# Tuning a minibinder against a bacterial coil containing protein

The surface this binder covers is a long, mostly helical stretch of a bacterial coil containing protein. It is rich in leucine and alanine, with threonines, a phenylalanine and some charged side chains among them. The binder is a helical miniprotein of 69 residues.

Target sequence: MPHTLKEQEISMLRAEIEMLINERQGLLKTTGAAAVFIANLDSDALPEGTYEAAEMLSNCLNDLPEETLRDALEKVKAELAAGE

Starting binder: SKAVIIKPGVRSDIILIQLILESPDIEKLKKLLRRVVRLLKRIVKKLDDEELNRRAKEVISMAEEVLAN

In silico complex, binder last:
Amino acid sequence: MPHTLKEQEISMLRAEIEMLINERQGLLKTTGAAAVFIANLDSDALPEGTYEAAEMLSNCLNDLPEETLRDALEKVKAELAAGE
Amino acid sequence: SKAVIIKPGVRSDIILIQLILESPDIEKLKKLLRRVVRLLKRIVKKLDDEELNRRAKEVISMAEEVLAN
Repeated sequence: MPHTLKEQEISMLRAEIEMLINERQGLLKTTGAAAVFIANLDSDALPEGTYEAAEMLSNCLNDLPEETLRDALEKVKAELAAGE
Repeated sequence: SKAVIIKPGVRSDIILIQLILESPDIEKLKKLLRRVVRLLKRIVKKLDDEELNRRAKEVISMAEEVLAN
């Protein structure tokens, strides 16, 4: 019985890890979409009063570790393949 | 660096290391996205551009969905 319980615990932990990996991927994809939105903004076309919020959003995203931001942008890469 | 369990335990020590490393990143991303949602909503309130408004609302919707978990 001890070996069977340990394998059941390992299987449960693997399922939990899989759920966390999937949650992280969704969070990264959304973060990347926000980053793409900011990167594609034309500062000359911004409505008056939105520049400060856009700058704060840019700063918020740039506070991410470079590796994390890179991962986020890779998640949205296929959506940008048309040359944006 | 993060706490790492390197003691023997075959495959389970690899799983525990991954769980430890993934959990703090998830909470940081959630905090970031909550702030992103607040800032995008401020931008949308002042947007006159229909396309920018649509794109911002799409990101807001994505963020609210992933944060609802």

At the start, the binder's long second helix makes most of the contacts, reaching from target I17 past target L27 and F37 to the region around target L57. Its third helix lies along the stretch from target G26 to L41.

All structures and binding effects here are computed predictions, not measurements. Each mutant carries one or more swaps and is compared with the template, the best design so far. Residues belong to the binder unless marked as the target's.

Mutant 1. Problem: Is I26L predicted to bind the target better or worse than the starting template? Solution: Worse; predicted binding drops. In the second helix, I26 rests against target L20, R24 and L27, and with leucine there is no reliable model of the complex. Both side chains are greasy and equal in size, so isoleucine's branching close to the backbone may be what suits this spot. I26 stays.

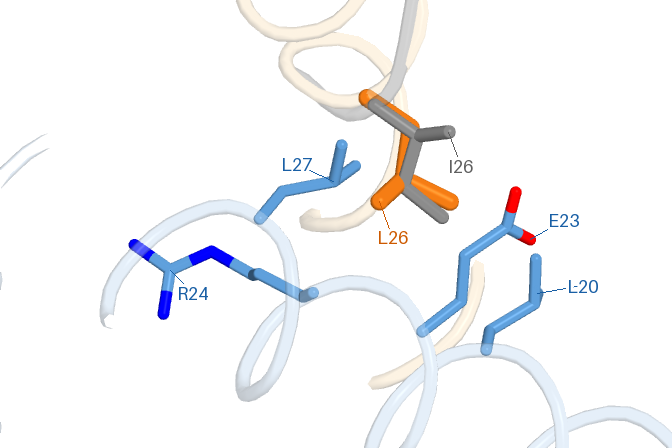
The I26L swap, with the old side chain in gray, the new one in orange, and target L20, E23, R24 and L27 in blue. Throughout, dashed lines are the polar contacts of just the one model drawn; some don't hold up in repeat predictions, and the text doesn't count them.

Mutant 2. Problem: Are S23R, A63L and N69V likely to make the binder stickier? Solution: No, it is predicted to be far less sticky. In the template, S23 grazes target L20, A63 grazes target T30, and the terminal N69 has no lasting partner. The mutant cannot be placed with confidence. Larger side chains at 23 or 63 might crowd the interface, but no single swap can be blamed, and all are dropped.

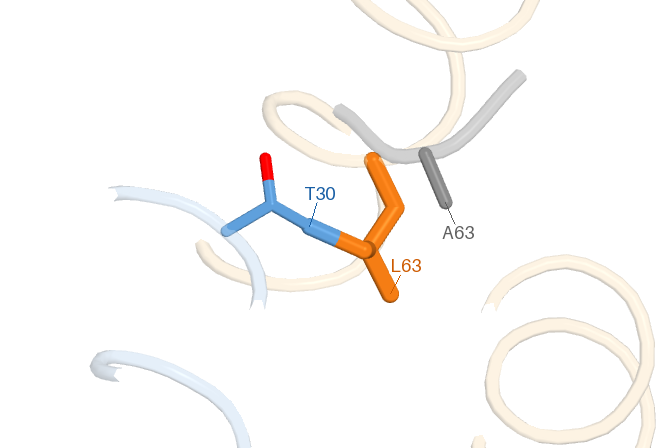
A63L beside target T30.

Mutant 3. Problem: Should I prioritize I43M when choosing binders to make? Solution: Yes; predicted binding rises. Near the end of the second helix, I43 sits on target A53 and A54. Methionine keeps those contacts and also reaches target F37. Its longer, flexible chain probably fills space between the small alanines and the aromatic ring. M43 enters the template.

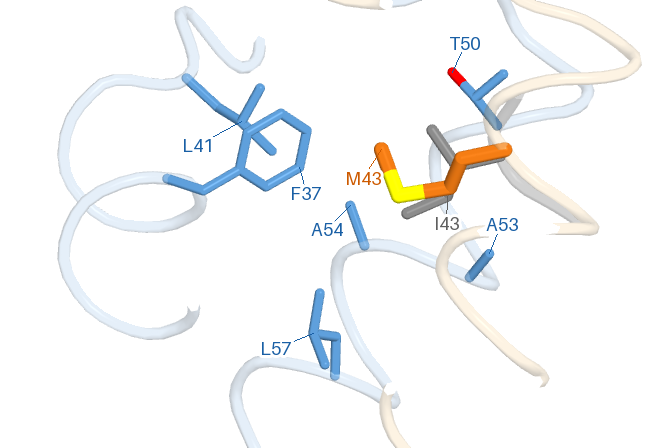
I43M among target F37, L41, T50, A53, A54 and L57.

Mutant 4. Problem: Would one expect L16S to bind less well than the template? Solution: No, better binding is expected. Neither leucine nor serine at this second-helix position holds a steady contact with the target, so the contacts do not explain why the small polar side chain does better. S16 is carried forward.

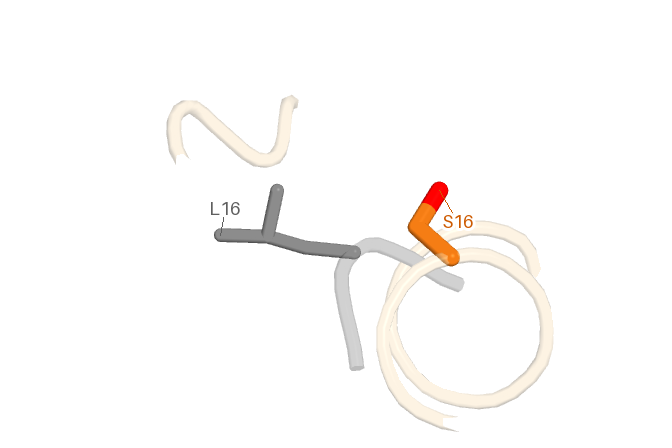
L16S, with no target residue near enough to be drawn.

Mutant 5. Problem: If I order I6L, I15L and E22L together, is the predicted binding better or worse? Solution: Better; modelled binding improves. None of the old side chains steadily engages the target. Now L15 lies against target I10, L13, R14 and I17, and L22 against target L20 and I21, while L6 in the first helix remains unengaged. Elsewhere, P8 meets target K6, S12 hydrogen-bonds to target E9, and L19 adds target E16. The likely benefit is a longer hydrophobic stripe on the second helix, although the swaps are not separated here. All three join the template.

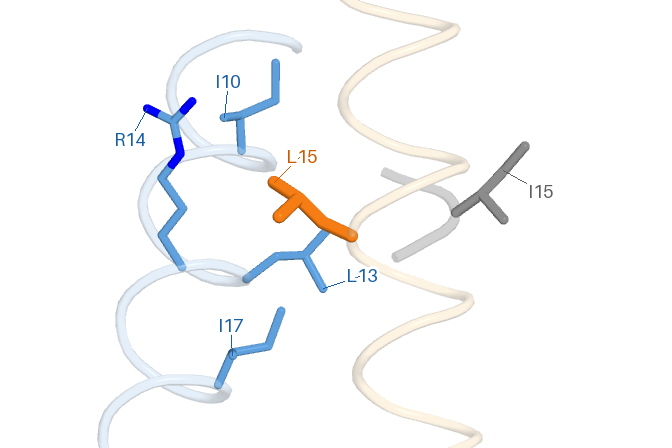
I15L near target I10, L13, R14 and I17, with the old binder laid onto the new pose.

Mutant 6. Problem: Are K30Q, L33K and N69S likely to tighten the binder's grip? Solution: No, a far weaker grip is predicted. In the template, K30 forms a salt bridge with target E23 and leans on target L27, L33 nestles against target L27, T30 and T31, and N69 brushes target E23. No trustworthy pose emerges for the mutant. Losing a charge pair and burying a lysine could both be costly. The template stands.

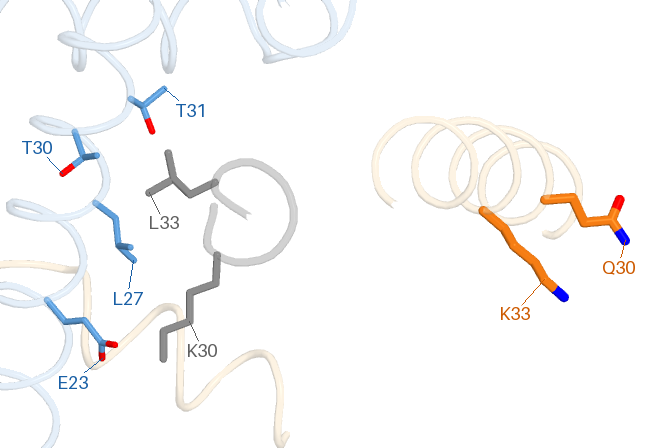
L33K and K30Q overlaid on the template's pose, with target E23, L27, T30 and T31.

Mutant 7. Problem: Does L22A deserve priority? Solution: No; computed binding falls. L22 covers target L20 and I21, whereas alanine only just reaches target L20. The more distant contacts of P8 with target K6 and S12 with target E9 also disappear. This single swap suggests that leucine's nonpolar bulk contributes to the gain in mutant 5, and L22 is kept.

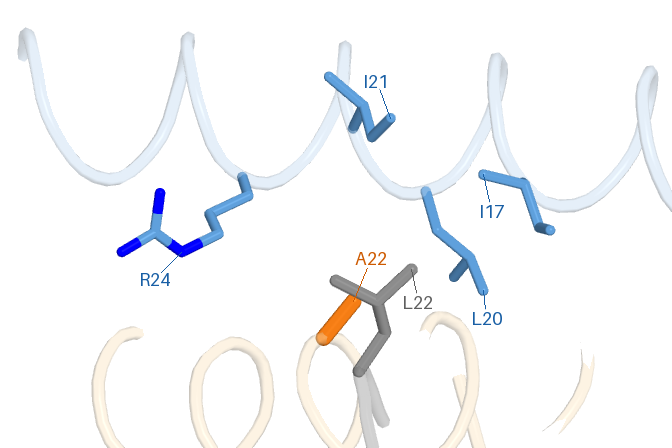
L22A facing target I17, L20, I21 and R24.

Mutant 8. Problem: Is a binder with S16G, L19A and V66A expected to bind less well than the template? Solution: Yes, it is predicted to bind more weakly. Position 16 skims target L13 either way. L19 loses its packing against target E16, I17 and L20, as does V66 against target G26 and L27, leaving the alanines with glancing contacts. D25 gains contact with target R24 and I26 with target E23, but P8 and S12 lose their partners. Thinner packing and a helix-loosening glycine are both plausible causes. None of the swaps is kept.

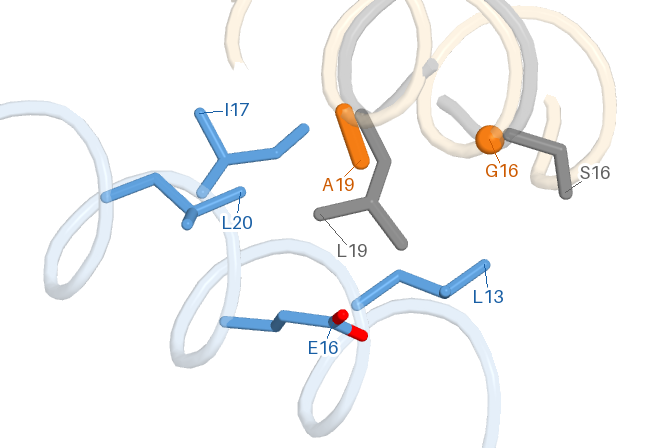
L19A and S16G alongside target L13, E16, I17 and L20.

Mutant 9. Problem: Does a binder with S12T, S16L and M43I do better or worse than the template? Solution: Worse; predicted binding drops. T12 lacks serine's hydrogen bond to target E9, L16 has no steady partner, and I43 keeps target A53 and A54 but misses target F37. L39 picks up target A53, while P8 loses target K6 and L15 loses target I10. Two swaps undo earlier gains, which may be explanation enough, so threonine's own effect is unknown. The template is unchanged.

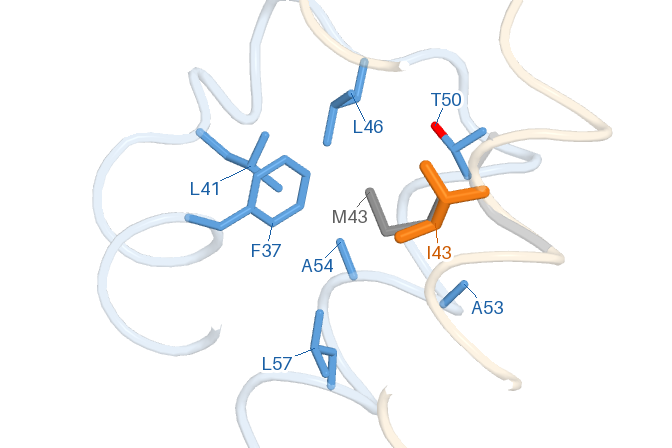
M43I with nearby target residues, including F37, T50, A53 and A54.

Mutant 10. Problem: Are L15I, M43T and N53D likely to give a stickier binder? Solution: No, a much less sticky one is predicted. In the template, L15 covers target I10, L13, R14 and I17, M43 spans target F37, A53 and A54, and N53 in the third helix makes no stable contact. The mutant has no dependable pose to inspect. A short, polar threonine seems a poor substitute for methionine, though the other swaps may share the cost. All are discarded.

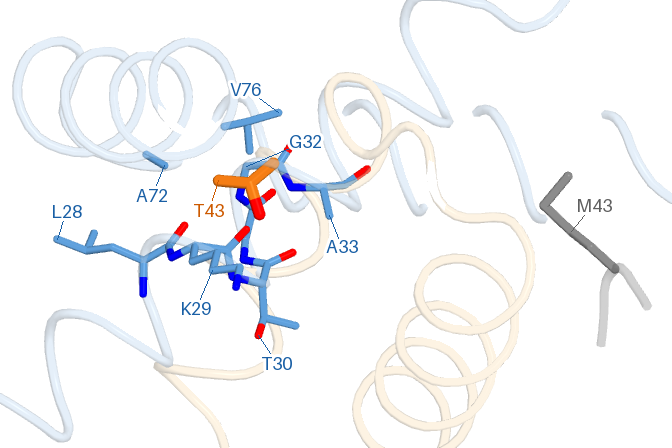
M43T overlaid on the template's pose, with target L28 through A33, A72 and V76.

Mutant 11. Problem: Should I prioritize L33K by itself? Solution: No; predicted binding falls steeply. Leucine's place against target L27, T30 and T31 lies in the middle of the interface, and with lysine the binder finds no convincing position. The likely trouble is a charge taken out of water with no partner to offset it. This swap alone could account for mutant 6. L33 remains.

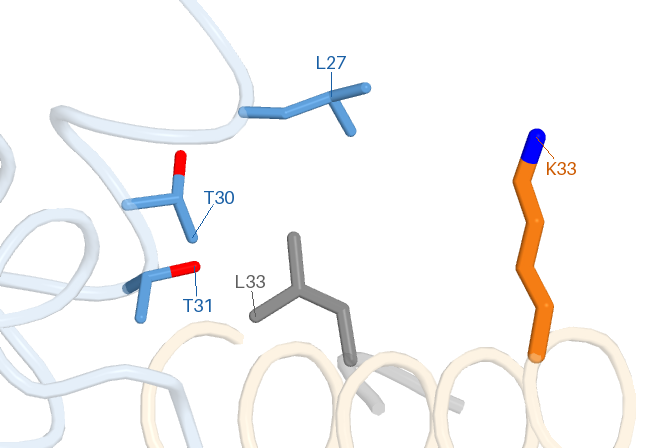
L33K overlaid on the template's pose, beside target L27, T30 and T31.

Mutant 12. Problem: Would one expect L19I to weaken binding? Solution: No, comparable binding is expected. Isoleucine keeps leucine's contacts with target E16, I17 and L20 and adds target L13, while L39 gains target A53. This site appears to accept either branched hydrophobic shape, and extra contacts need not mean a better design. The template keeps L19.

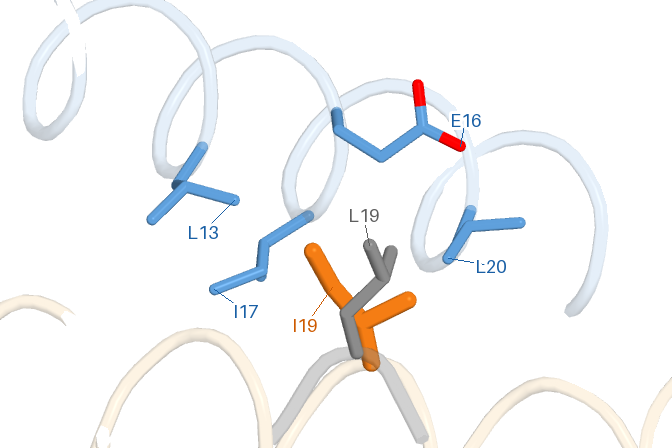
L19I against target L13, E16, I17 and L20.

Mutant 13. Problem: Before I order A56I, is it predicted to bind better or worse? Solution: Far worse; modelled binding drops sharply. A56, in the third helix, sits against target F37. Isoleucine still touches that ring, but M43 loses it, and V59 loses target A33. The added bulk probably wedges the surfaces apart where alanine lets them close. A56 stays.

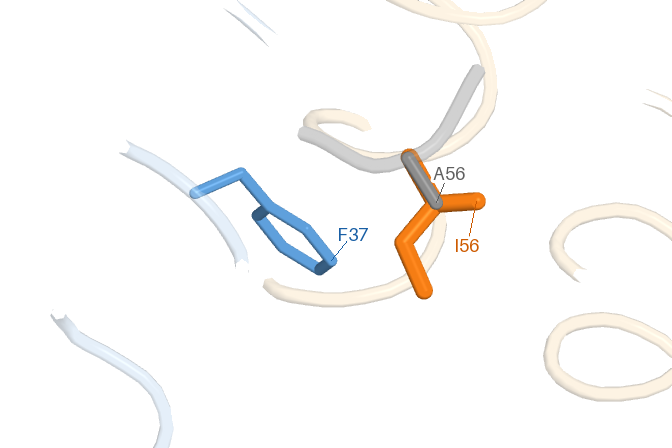
A56I next to target F37.

Mutant 14. Problem: Are D25E, L39Q and K46Y likely to make the binder stickier? Solution: Yes, it is predicted to be stickier. D25 hardly reaches target R24, but the longer E25 lies against it and forms a salt bridge. Q39 retains leucine's contacts with target M56 and L57 and adds target A53, while Y46 meets target G49 as lysine does. R42 gains a salt bridge with target E52 and contact with target A53, and M43 adds target T50. P8 and S12 lose their partners, but R11 no longer sits near the like-charged target R14. Better charge pairing may explain the gain, and all three swaps enter the template.

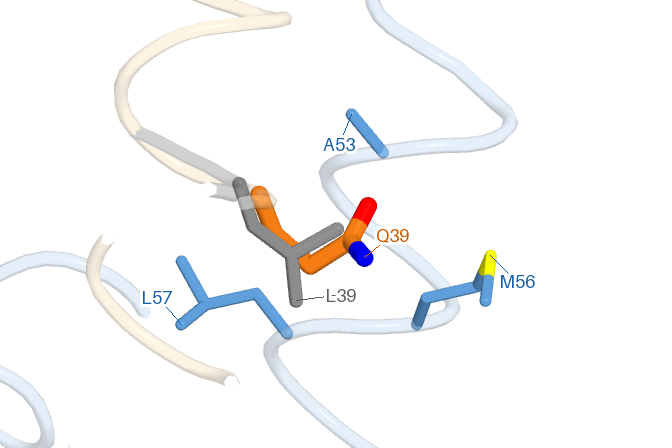
L39Q beside target A53, M56 and L57.

Mutant 15. Problem: Is L52D worth prioritizing? Solution: Not particularly; predicted binding is about the same. In the third helix, L52 touches target F37 and L41, and aspartate keeps only the latter. Tolerance of a charge suggests an edge position with access to water. The template retains L52.

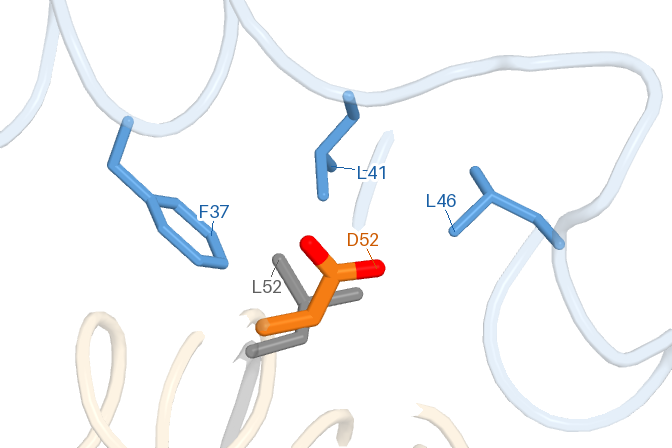
L52D near target F37, L41 and L46.

Mutant 16. Problem: Are E25L, L33E and L40R expected to loosen the binder's hold? Solution: Yes, its predicted hold is far looser. The swaps remove the acid that pairs with target R24 and put charges where L33 meets target L27, T30 and T31 and where L40 meets target F37 and L57. The resulting complex is too uncertain to read. Buried charge is a likely cause, though the individual costs are unknown. Nothing is carried forward.

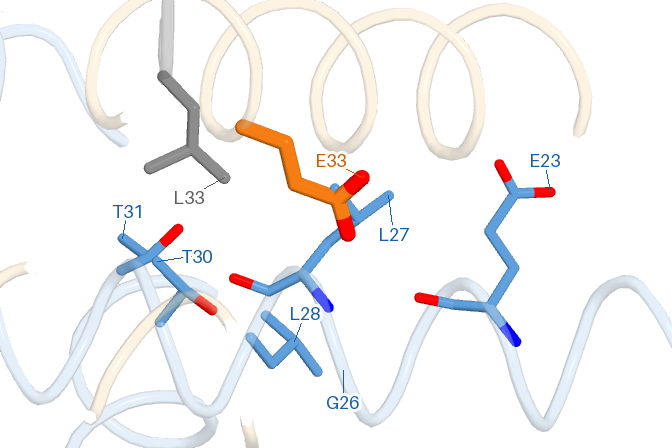
L33E overlaid on the template's pose, amid target residues including E23, L27, T30 and T31.

Mutant 17. Problem: Is a binder with Y46K, L52D and V66A predicted to hold the target more or less tightly than the template does? Solution: Neither; predicted binding is about the same. K46 still meets target G49, D52 keeps target L41 but loses target F37, and A66 keeps target L27 but loses target G26. M43 also loses target T50. Meanwhile, P8 regains target K6, and R11 touches target I10 while nearing the positive target R14. These positions seem forgiving, although opposing effects could cancel. The template holds.

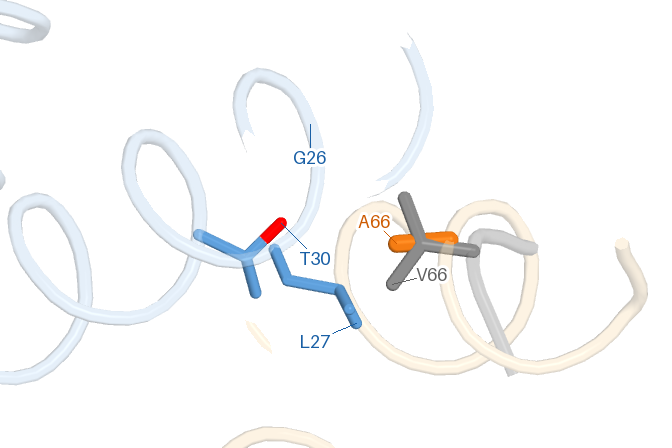
V66A by target G26, L27 and T30.

Mutant 18. Problem: Are K2L, K7P and L47M likely to add stickiness? Solution: No, little change is predicted. Position 2 has no steady target contact with either side chain. In the loops, P7 loses the backbone hydrogen bond that K7 makes to target R14, and M47 trades leucine's packing against target T50 for light contact with target P47 and T50. P8 and R11 make the same new approaches as in mutant 17. The lost loop contacts may be minor or compensated. The swaps are not adopted.

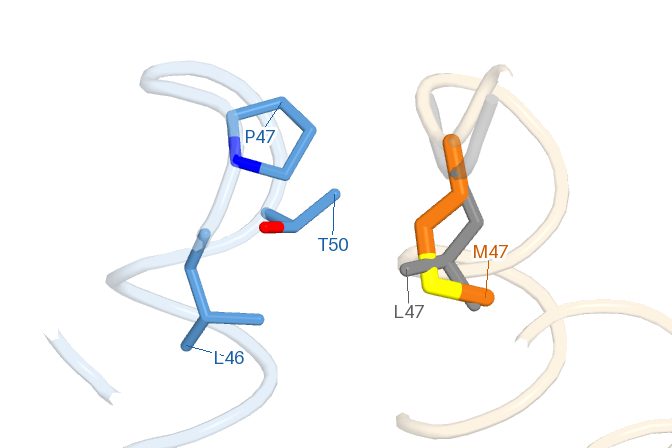
L47M near target L46, P47 and T50.

Mutant 19. Problem: Should P8W, L32M and L33Y be a priority to make? Solution: No; computed binding falls a long way. Where P8 only brushes target R14, W8 lies against target K6, E7 and I10. M32 keeps target C60 but loses target L64. Y33 retains target T30 and hydrogen-bonds to target T31, yet gives up target L27. Although L47 gains target P47 and L52 gains target N40, L19, L29 and R35 lose target L20, L28 and C60, respectively. A bulky tyrosine may be unsettling the central packing, but its effect is not isolated. The template is retained.

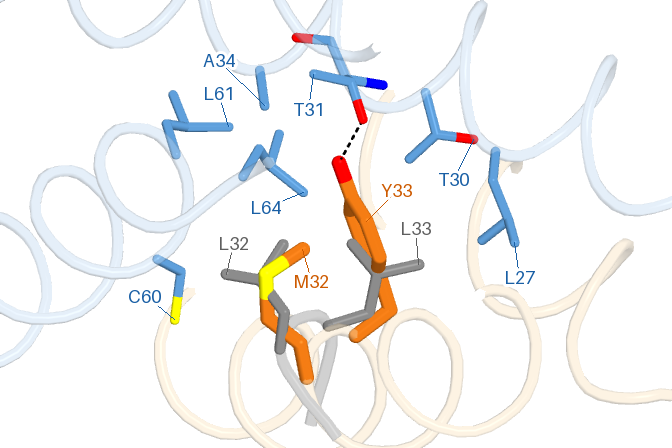
L33Y and L32M among target L27, T30, T31, A34, C60, L61 and L64.

The best design overall is mutant 14, which carries I6L, I15L, L16S, E22L, D25E, L39Q, I43M and K46Y. It is predicted to bind far better than the start, and its interface is modelled with confidence.

Final binder: SKAVILKPGVRSDILSIQLILLSPEIEKLKKLLRRVVRQLKRMVKYLDDEELNRRAKEVISMAEEVLAN

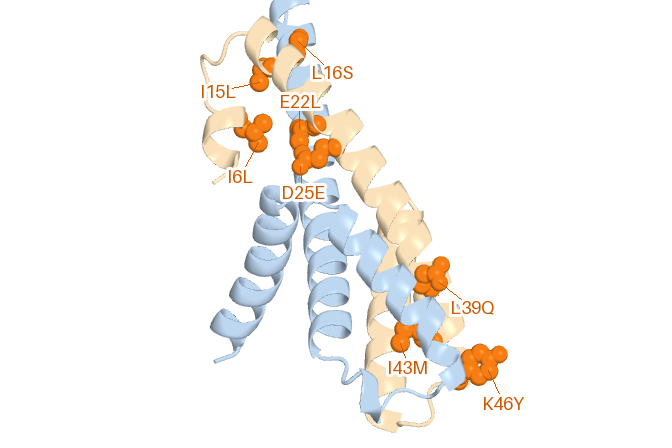
The whole final complex, with the target in pale blue, the binder in pale orange, and side chains that differ from the start as orange spheres.

So what does this target want? The predictions favor a long hydrophobic stripe on the binder's second helix. At its center, isoleucine at 26 and leucine at 33 sit around target L27, with L29, L32, V36 and L40 continuing the modelled packing. Toward target I17 and L20, they favor leucine at 22, leucine or isoleucine at 19 and, on evidence from combined swaps only, leucine at 15. Serine is preferred to leucine at 16, for no reason the contacts reveal.

Around target F37, the predictions favor a long, flexible methionine at 43 and a small alanine at 56. The best model also pairs E25, K30 and R42 with target R24, E23 and E52, respectively, though none of these salt bridges is tested alone. Position 52 appears open to variation, as perhaps are 46, 47 and 66. The changes to avoid are a charge or probably a large ring at 33, extra bulk at 56, leucine at 26, and shorter side chains at 22 or 43.